The target is a DUF4258 domain-containing protein.

Target sequence: MSKVTYTEHLRLRLKVRKIPKEYPAKIYENPEQNFFDNAEQRRIAVKKLYYNKKMRNMMIVYDENDGFAEIVTIHPISDEKIVNRVISGRWIKNE

Starting binder, a nanobody: QVQLQESGGGLVQPGGSLRLSCSASGSVSSIRNMGWYRQALGKQRELVANILSDGTALYIDSVKGRFTISRDNAKNMVYLQMNSLKPEDTAVYFCNAAADAGGNPYRREQYWGQGTQVTVSS

Computed backbone of the complex, before any changes:
């Protein structure tokens, strides 16, 4: 079971964007989709969660080393943008 | 400030093998991920394989099962073993390193070698 830490940037974003504090860990622990972002060189996980009055794909950007995860940021992302990032080769599926 | 130097390219027949090597120097303690990209004539540079700081190796579908990336952190080396080479693997292969950036801790800087030519032809 991996230990999860939040960066200061993530903590600020959660507060400013009024995203539930548990969402980044929830996405990390039980993701629906996993990718690696070749442009930013970080891992991506995506999960549909309730945010701003509807279910939205919420994505996290994170690093993982030897059972420790550091989550850097969170934001919503559209299905179309996910598809475009995979088609362009920017995001590699990570199964 | 990371410098990368590739070696191991060359001319090989279809079905042959090559091993690419890349040495890193400079601010090597900041390196998180290392990888190989390739650029065929007239095409955009594409990822081939990436090896993350935790040892996880990632490959594009067209090379899975044929190419193996590995890393020697003590020597600051990354390797690409290329087996069962095909004419479509012909490209300039670039070593890549992604390192933590001092000025923006949430951005990774990427460094590139000069490239080494791999040609697969009968």

The structures described here, and the direction of every change in binding, were predicted computationally; no measurement has confirmed them. Residues are numbered sequentially along each chain shown, not by an antibody numbering scheme.

### Variant 1: D54F, L58I and R108Y

This variant carried three swaps in the starting binder, which served as the first reference. D54, in CDR2, formed a salt bridge with the target's R43. L58, also in CDR2, packed against the target's F36. R108, in CDR3, paired with the target's D63, hydrogen-bonded through its side chain to the backbone of Q41, and lay against Q41 and R42, despite sharing R42's positive charge.

The triple variant was predicted to engage the target far less strongly than the reference did, so the starting binder was kept. The model gave no dependable placement for the new side chains, and the three effects cannot be separated. One plausible contributor is charge: the swaps removed both an acid facing R43 and a base facing D63.

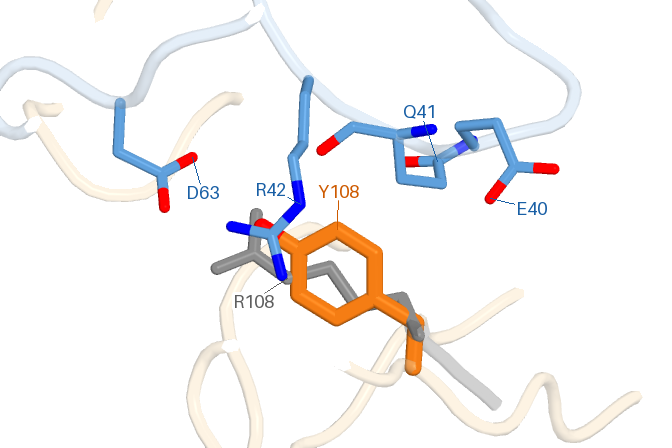
Close-up of R108Y, laid onto the earlier design's pose, near target residues E40, Q41, R42 and D63; the old side chain is gray, the new one orange and the target's residues blue. These views use one predicted model apiece and draw its polar contacts as dashes; some don't hold up in repeat predictions, and the text doesn't count them.

### Variant 2: Y106E

Y106 sits in CDR3, where its aromatic ring packed against T7, H9 and V72 of the target. The swap put a shorter, negatively charged side chain in its place.

Compared with the reference, Y106E was predicted to produce tighter binding, and it was carried forward. The ring's packing disappeared, and E106 made only a marginal contact with the target's R42. Elsewhere, the binder's R32 gained contacts with D63 and the backbone of E64, while L58 reached N94. A likely reason is that an acid suits a neighborhood containing the basic R42, although so light a contact explains only part of the gain.

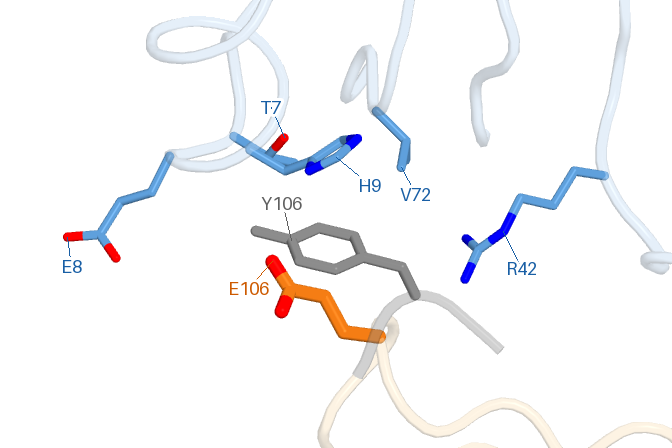
Close-up of Y106E near target residues T7, E8, H9, R42 and V72.

### Variant 3: R108Y

Here the CDR3 swap from the first variant was made alone. In the reference, R108 still held its salt bridge with D63 and its side-chain hydrogen bond to the backbone of Q41, and it still packed on Q41 close to the like-charged R42.

With R108Y in place, the binder was predicted to underperform the reference by a wide margin, and the swap was dropped. The model could not settle on a reliable position for Y108. Tyrosine can pack and hydrogen-bond, but it carries no positive charge to pair with D63, which probably accounts for much of the loss.

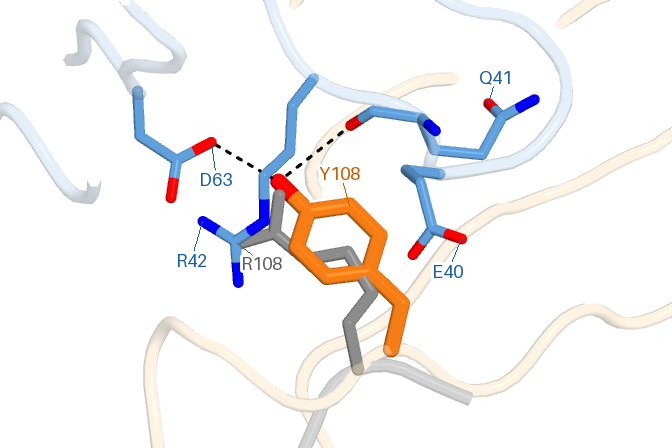
Close-up of R108Y near target residues E40, Q41, R42 and D63.

### Variant 4: N33S

N33 lies in CDR1 and hydrogen-bonded to the target's Q41. Serine is also polar, but smaller.

Introducing N33S was predicted to lower binding to the target greatly, and the reference stayed as it was. Yet S33 kept a hydrogen bond to Q41 in the model. The visible losses were at the neighboring R32, which gave up hydrogen bonds to the backbone of E64 and to N65. The shorter side chain may have filled this site less well, but the contacts do not account for so large a drop.

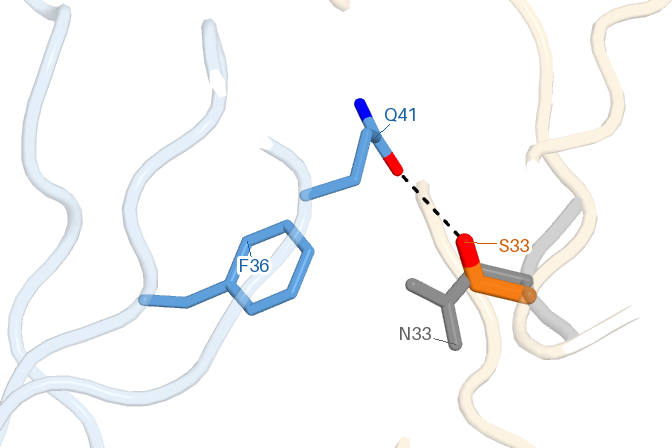
Close-up of N33S near target residues F36 and Q41.

### Variant 5: R108K

This swap returned to position 108 in CDR3, replacing one positively charged residue with another. R108 had its salt bridge with D63, its side-chain hydrogen bond to the backbone of Q41, and its packing on Q41 to offer.

The predicted affinity class for R108K was compromised, though less severely than for R108Y, and R108 was retained. K108 preserved the salt bridge with D63 and packed on Q41 and R42, but lost the hydrogen bond to the backbone of Q41. R32 also lost its contacts with D63, E64 and N65. The likely lesson is that positive charge matters here but is not sufficient: arginine offers more hydrogen-bonding capacity than lysine.

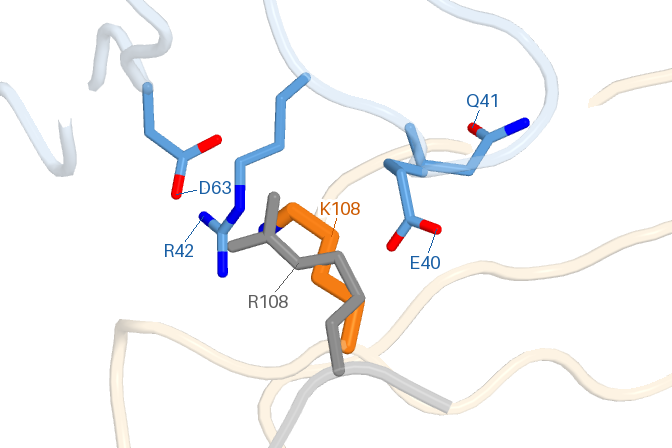
Close-up of R108K near target residues E40, Q41, R42 and D63.

### Variant 6: L58V

L58, in CDR2, packed against F36 and N94 of the target. Valine is also nonpolar, but a little smaller.

For L58V the predicted outcome was a loss of affinity, and leucine was kept. V58 still packed on F36 and now touched I92, but no longer reached N94. R32 also lost its hydrogen bond to the backbone of E64. The smaller side chain probably covered this nonpolar patch less fully.

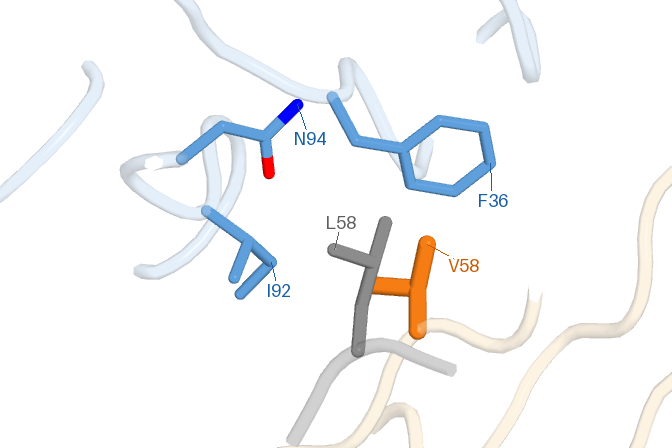
Close-up of L58V near target residues F36, I92 and N94.

### Variant 7: N33H, N96G and P105V

One swap fell in CDR1 and two in CDR3. N33 hydrogen-bonded to Q41, N96 made only a glancing contact with Q41, and the backbone of P105 hydrogen-bonded to R42.

This variant was predicted to engage the target far less strongly than the reference did, and none of its swaps was kept. The modelled placement of all three new residues was too uncertain to interpret. N33 had already proved sensitive to N33S, so N33H may have contributed, but the combination does not isolate it.

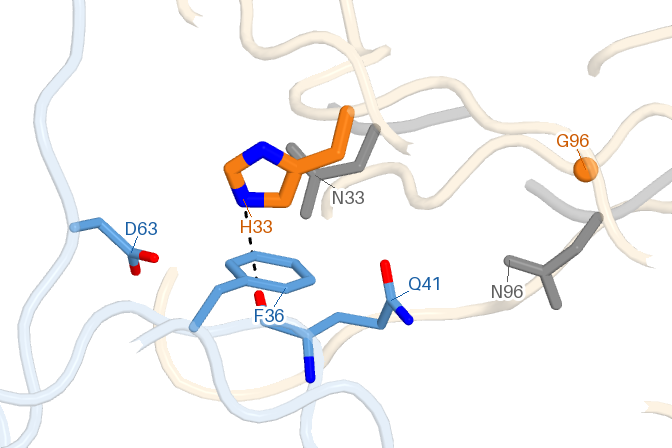
Close-up of N33H and N96G near target residues F36, Q41 and D63.

### Variant 8: E106F

E106, the acid carried forward in CDR3, lay at the edge of contact with R42. Phenylalanine restored an aromatic ring at this position, without tyrosine's hydroxyl.

Compared with the reference, E106F was predicted to produce looser binding, so the acid remained. F106 packed on H9 and V72, much as the original tyrosine had. R32 regained a salt bridge with D63 but lost its hydrogen bonds to E64 and N65, and Y37 lost one to Q41. Together with Y106E, this result suggests that negative charge is worth more than aromatic packing at position 106.

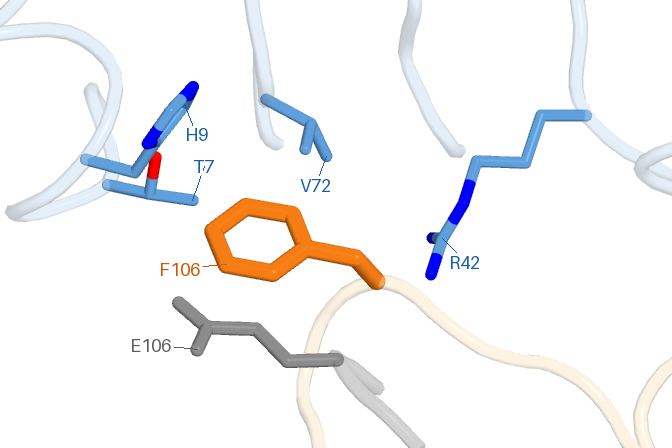
Close-up of E106F near target residues T7, H9, R42 and V72.

### Variant 9: L52P, R108Y and Q110E

L52, in CDR2, packed on F36. In CDR3, R108 made its familiar contacts with D63 and Q41, while Q110 packed on Q41 and used its side chain to hydrogen-bond to the backbone of A39.

With these three swaps in place, the binder was predicted to fall far short of the reference, which was left unchanged. No new contact could be assigned with confidence. R108Y had already been strongly unfavorable alone, and its loss of positive charge probably weighed here too; L52P and Q110E cannot be judged separately.

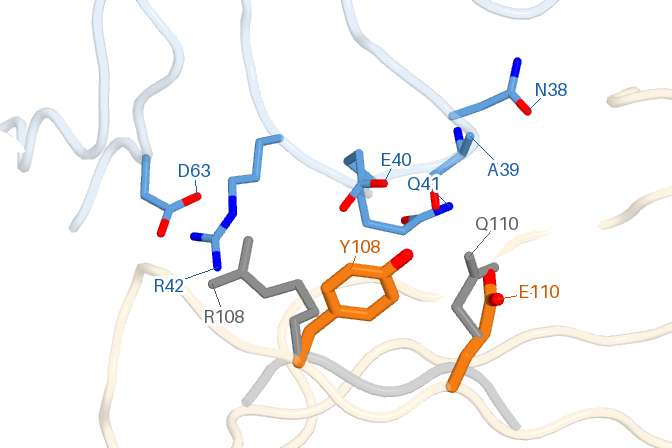
Close-up of R108Y and Q110E, laid onto the earlier design's pose, near target residues N38, A39, E40, Q41, R42 and D63.

### Variant 10: S53A, T56G and N96W

Two swaps were in CDR2 and one in CDR3. S53 sat at the margin of contact with E64, T56 hydrogen-bonded to R43, and N96 lightly touched Q41.

Introducing the three swaps together was predicted to lower binding to the target greatly, and they were set aside. The model gave no trustworthy view of the new residues. S53A and T56G removed polar side chains while N96W added a large aromatic one, but the result does not show which change mattered.

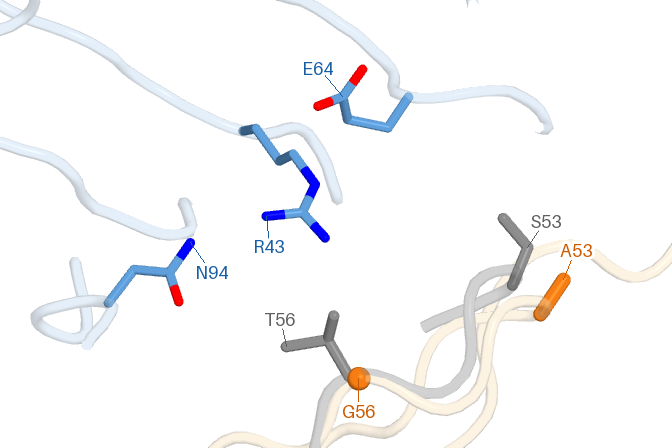
Close-up of T56G and S53A, laid onto the earlier design's pose, near target residues R43, E64 and N94.

### Variant 11: N50R, Y59E and P105V

N50, in CDR2, hydrogen-bonded to Q41. Y59, also in CDR2, grazed I92. P105, in CDR3, used its backbone to hydrogen-bond to R42.

The predicted affinity class for this variant was severely compromised, and the reference was retained. R50 kept the bond to Q41 and packed on F36 and Q41, V105 kept the backbone bond to R42, and E59 had no lasting contact. R32 lost its contacts with D63, E64 and N65, while D54 came close to the like-charged E64. That repulsion may have contributed, but the contacts do not identify the main cause.

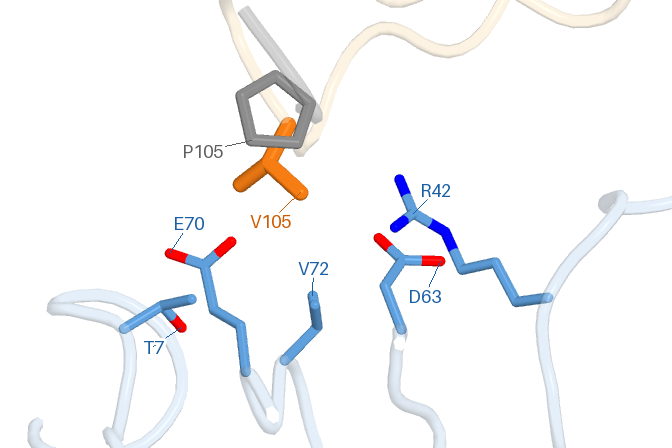
Close-up of P105V near target residues T7, R42, D63, E70 and V72.

### Variant 12: D54L

D54, in CDR2, formed a salt bridge with R43. Leucine replaced this acid with an uncharged, nonpolar side chain.

For D54L the predicted outcome was a gain of affinity, and the swap was carried forward. The modelled binder shifted on the target: L54 packed on N65 and D66, and its backbone hydrogen-bonded to N65. L47 and N50 now packed on F36, and L52 on N65, while R32 lost several contacts. Removing a negative charge from a site near D66 may have helped, outweighing the lost salt bridge.

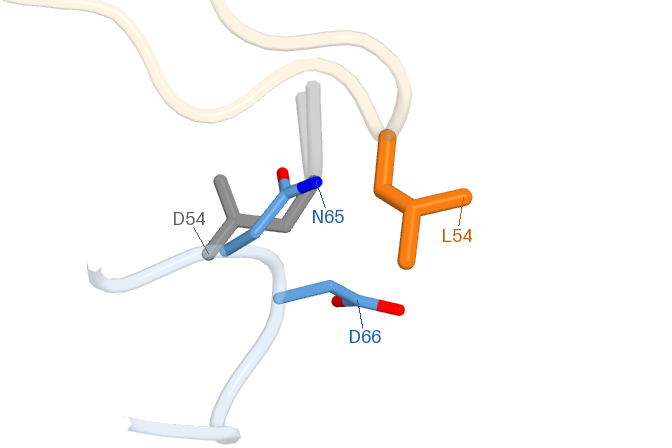
Close-up of D54L, with the old binder laid onto the new pose, near target residues N65 and D66.

### Variant 13: S53K, L54D and P105S

S53, in CDR2, hydrogen-bonded to N65. Its neighbor L54 packed on N65 and D66 and made a backbone hydrogen bond to N65. In CDR3, P105 packed on H9 and made a backbone hydrogen bond to R42. L54D restored the original acid.

This variant was predicted to engage the target less strongly than the reference did, and all three swaps were dropped. The pose shifted again. D54 recovered its salt bridge with R43, K53 packed on N65, and S105 kept the backbone bond to R42 and gained one to E70, but lost H9. The recovered salt bridge evidently did not compensate in the model, perhaps because nonpolar packing was lost; the three effects remain entangled.

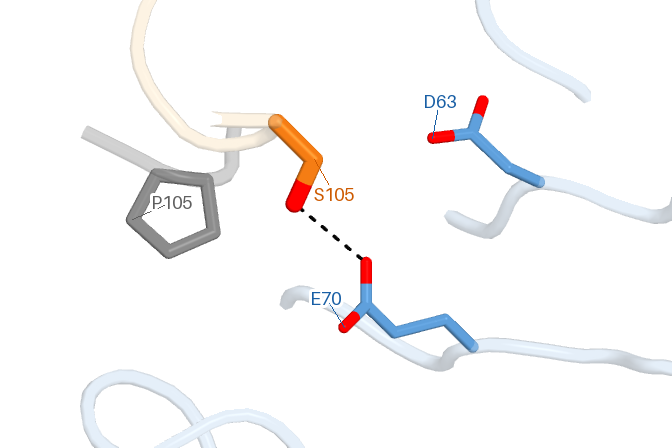
Close-up of P105S, with the old binder laid onto the new pose, near target residues D63 and E70.

### Variant 14: T56G, L58F and A99V

T56, in CDR2, used its side chain to hydrogen-bond to the backbone of D66. L58, also in CDR2, packed on F36. A99, in CDR3, had no stable contact with the target.

Compared with the reference, the three swaps together were predicted to produce tighter binding, and all were carried forward. F58 packed on F36, R43 and N94. The backbone of G56 hydrogen-bonded to N65, and that of A57 to R43, while L54 lost some contacts. V99 still touched nothing. The larger aromatic side chain at 58 is a likely contributor, though no variant isolated it.

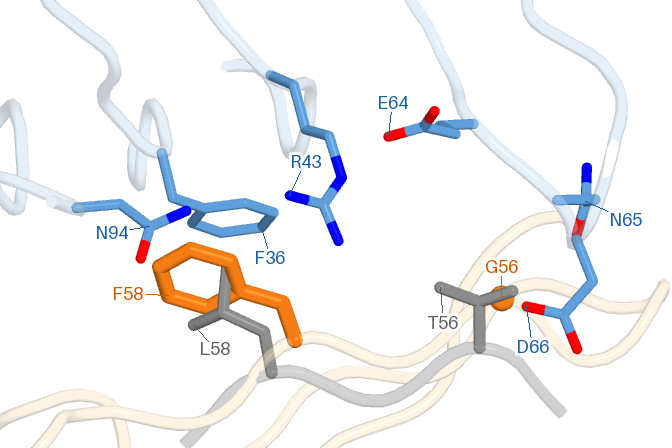
Close-up of L58F and T56G near target residues F36, R43, E64, N65, D66 and N94.

### Variant 15: R32Q, A57K and G102P

R32, in CDR1, had a salt bridge with D63 but also lay near the like-charged R42. A57, in CDR2, hydrogen-bonded to R43 through its backbone. G102, in CDR3, made no steady contact.

With these swaps in place, the binder was predicted to outbind the reference, and all three were carried forward. Q32 no longer held the target, K57 kept the same backbone bond, and P102 remained out of contact. Relief of repulsion between R32 and R42 may have helped, but the contacts do not show which swap was responsible.

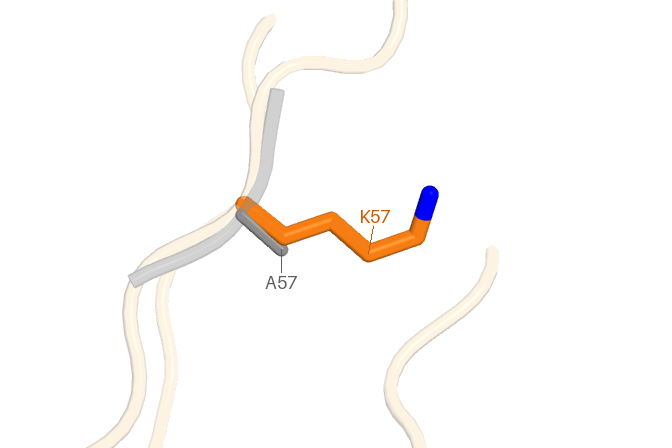
Close-up of A57K, with no target residue close enough to be drawn.

### Variant 16: P105L

P105, in CDR3, packed on H9 and made a backbone hydrogen bond to R42. Leucine is also nonpolar, but more flexible.

Introducing P105L was predicted to leave binding to the target essentially intact, and the reference kept its proline. L105 still packed on H9 but lost the backbone bond to R42. Preserved nonpolar contact may explain why the loss cost so little.

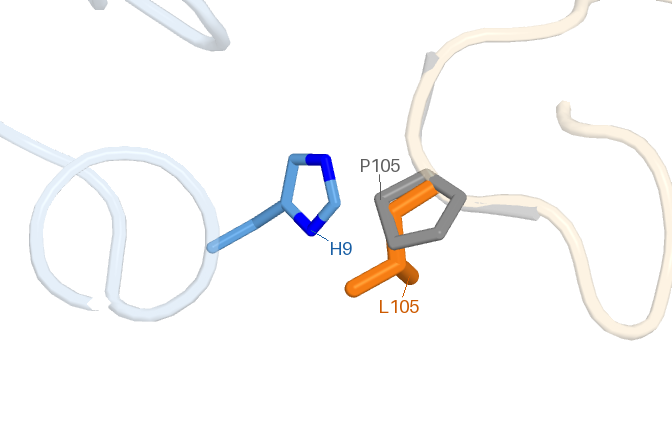
Close-up of P105L near target residue H9.

### The overall best and what this target wants

The best design overall was the reference from variant 15, carrying R32Q, D54L, T56G, A57K, L58F, A99V, G102P and Y106E. It was predicted to bind far more strongly than the starting binder.

Final binder: QVQLQESGGGLVQPGGSLRLSCSASGSVSSIQNMGWYRQALGKQRELVANILSLGGKFYIDSVKGRFTISRDNAKNMVYLQMNSLKPEDTAVYFCNAAVDAPGNPERREQYWGQGTQVTVSS

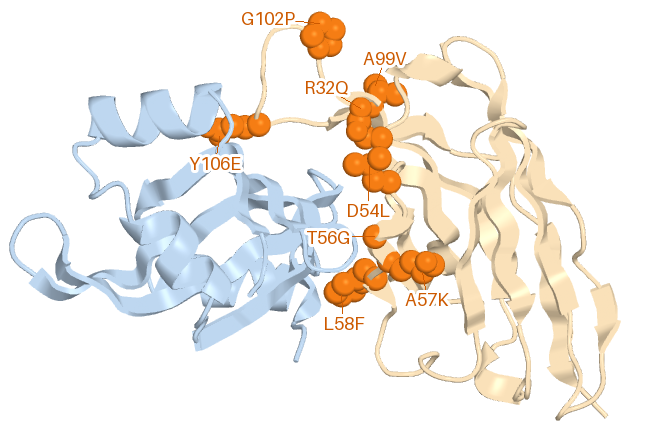
The whole final complex, with the target in pale blue, the binder in pale orange, and the side chains that differ from the start shown as orange spheres.

The predictions favor a binder that matches the target's mixed surface of charged, polar and nonpolar residues. Position 108 calls for arginine, which pairs with D63 and hydrogen-bonds to the backbone of Q41; lysine was a weaker substitute, and tyrosine was strongly unfavorable. Position 106 favors an acid over an aromatic residue. In the final model, E106 formed a salt bridge with R13 and hydrogen bonds to H9 and T73.

Asparagine is favored at position 33, where even serine was costly. N50 and Q110 supply further polar contacts around Q41, although their replacements were tested only in combinations.

Nonpolar side chains at 47, 52 and 58 serve the area around F36, N65 and I92. At 58, valine was worse than leucine; phenylalanine appeared in an improved combination, so its own benefit is likely but unproven. Leucine is favored over aspartate at 54, even though aspartate can pair with R43. Position 105 tolerates proline or leucine.

The predictions advise against losing the positive charge at 108, shrinking the side chain at 33 or 58, or trading the acid at 106 for an aromatic ring. They also caution against judging a swap by one salt bridge: those at 32 and 54 were both given up on the way to the best design, though the effect of R32Q was never isolated.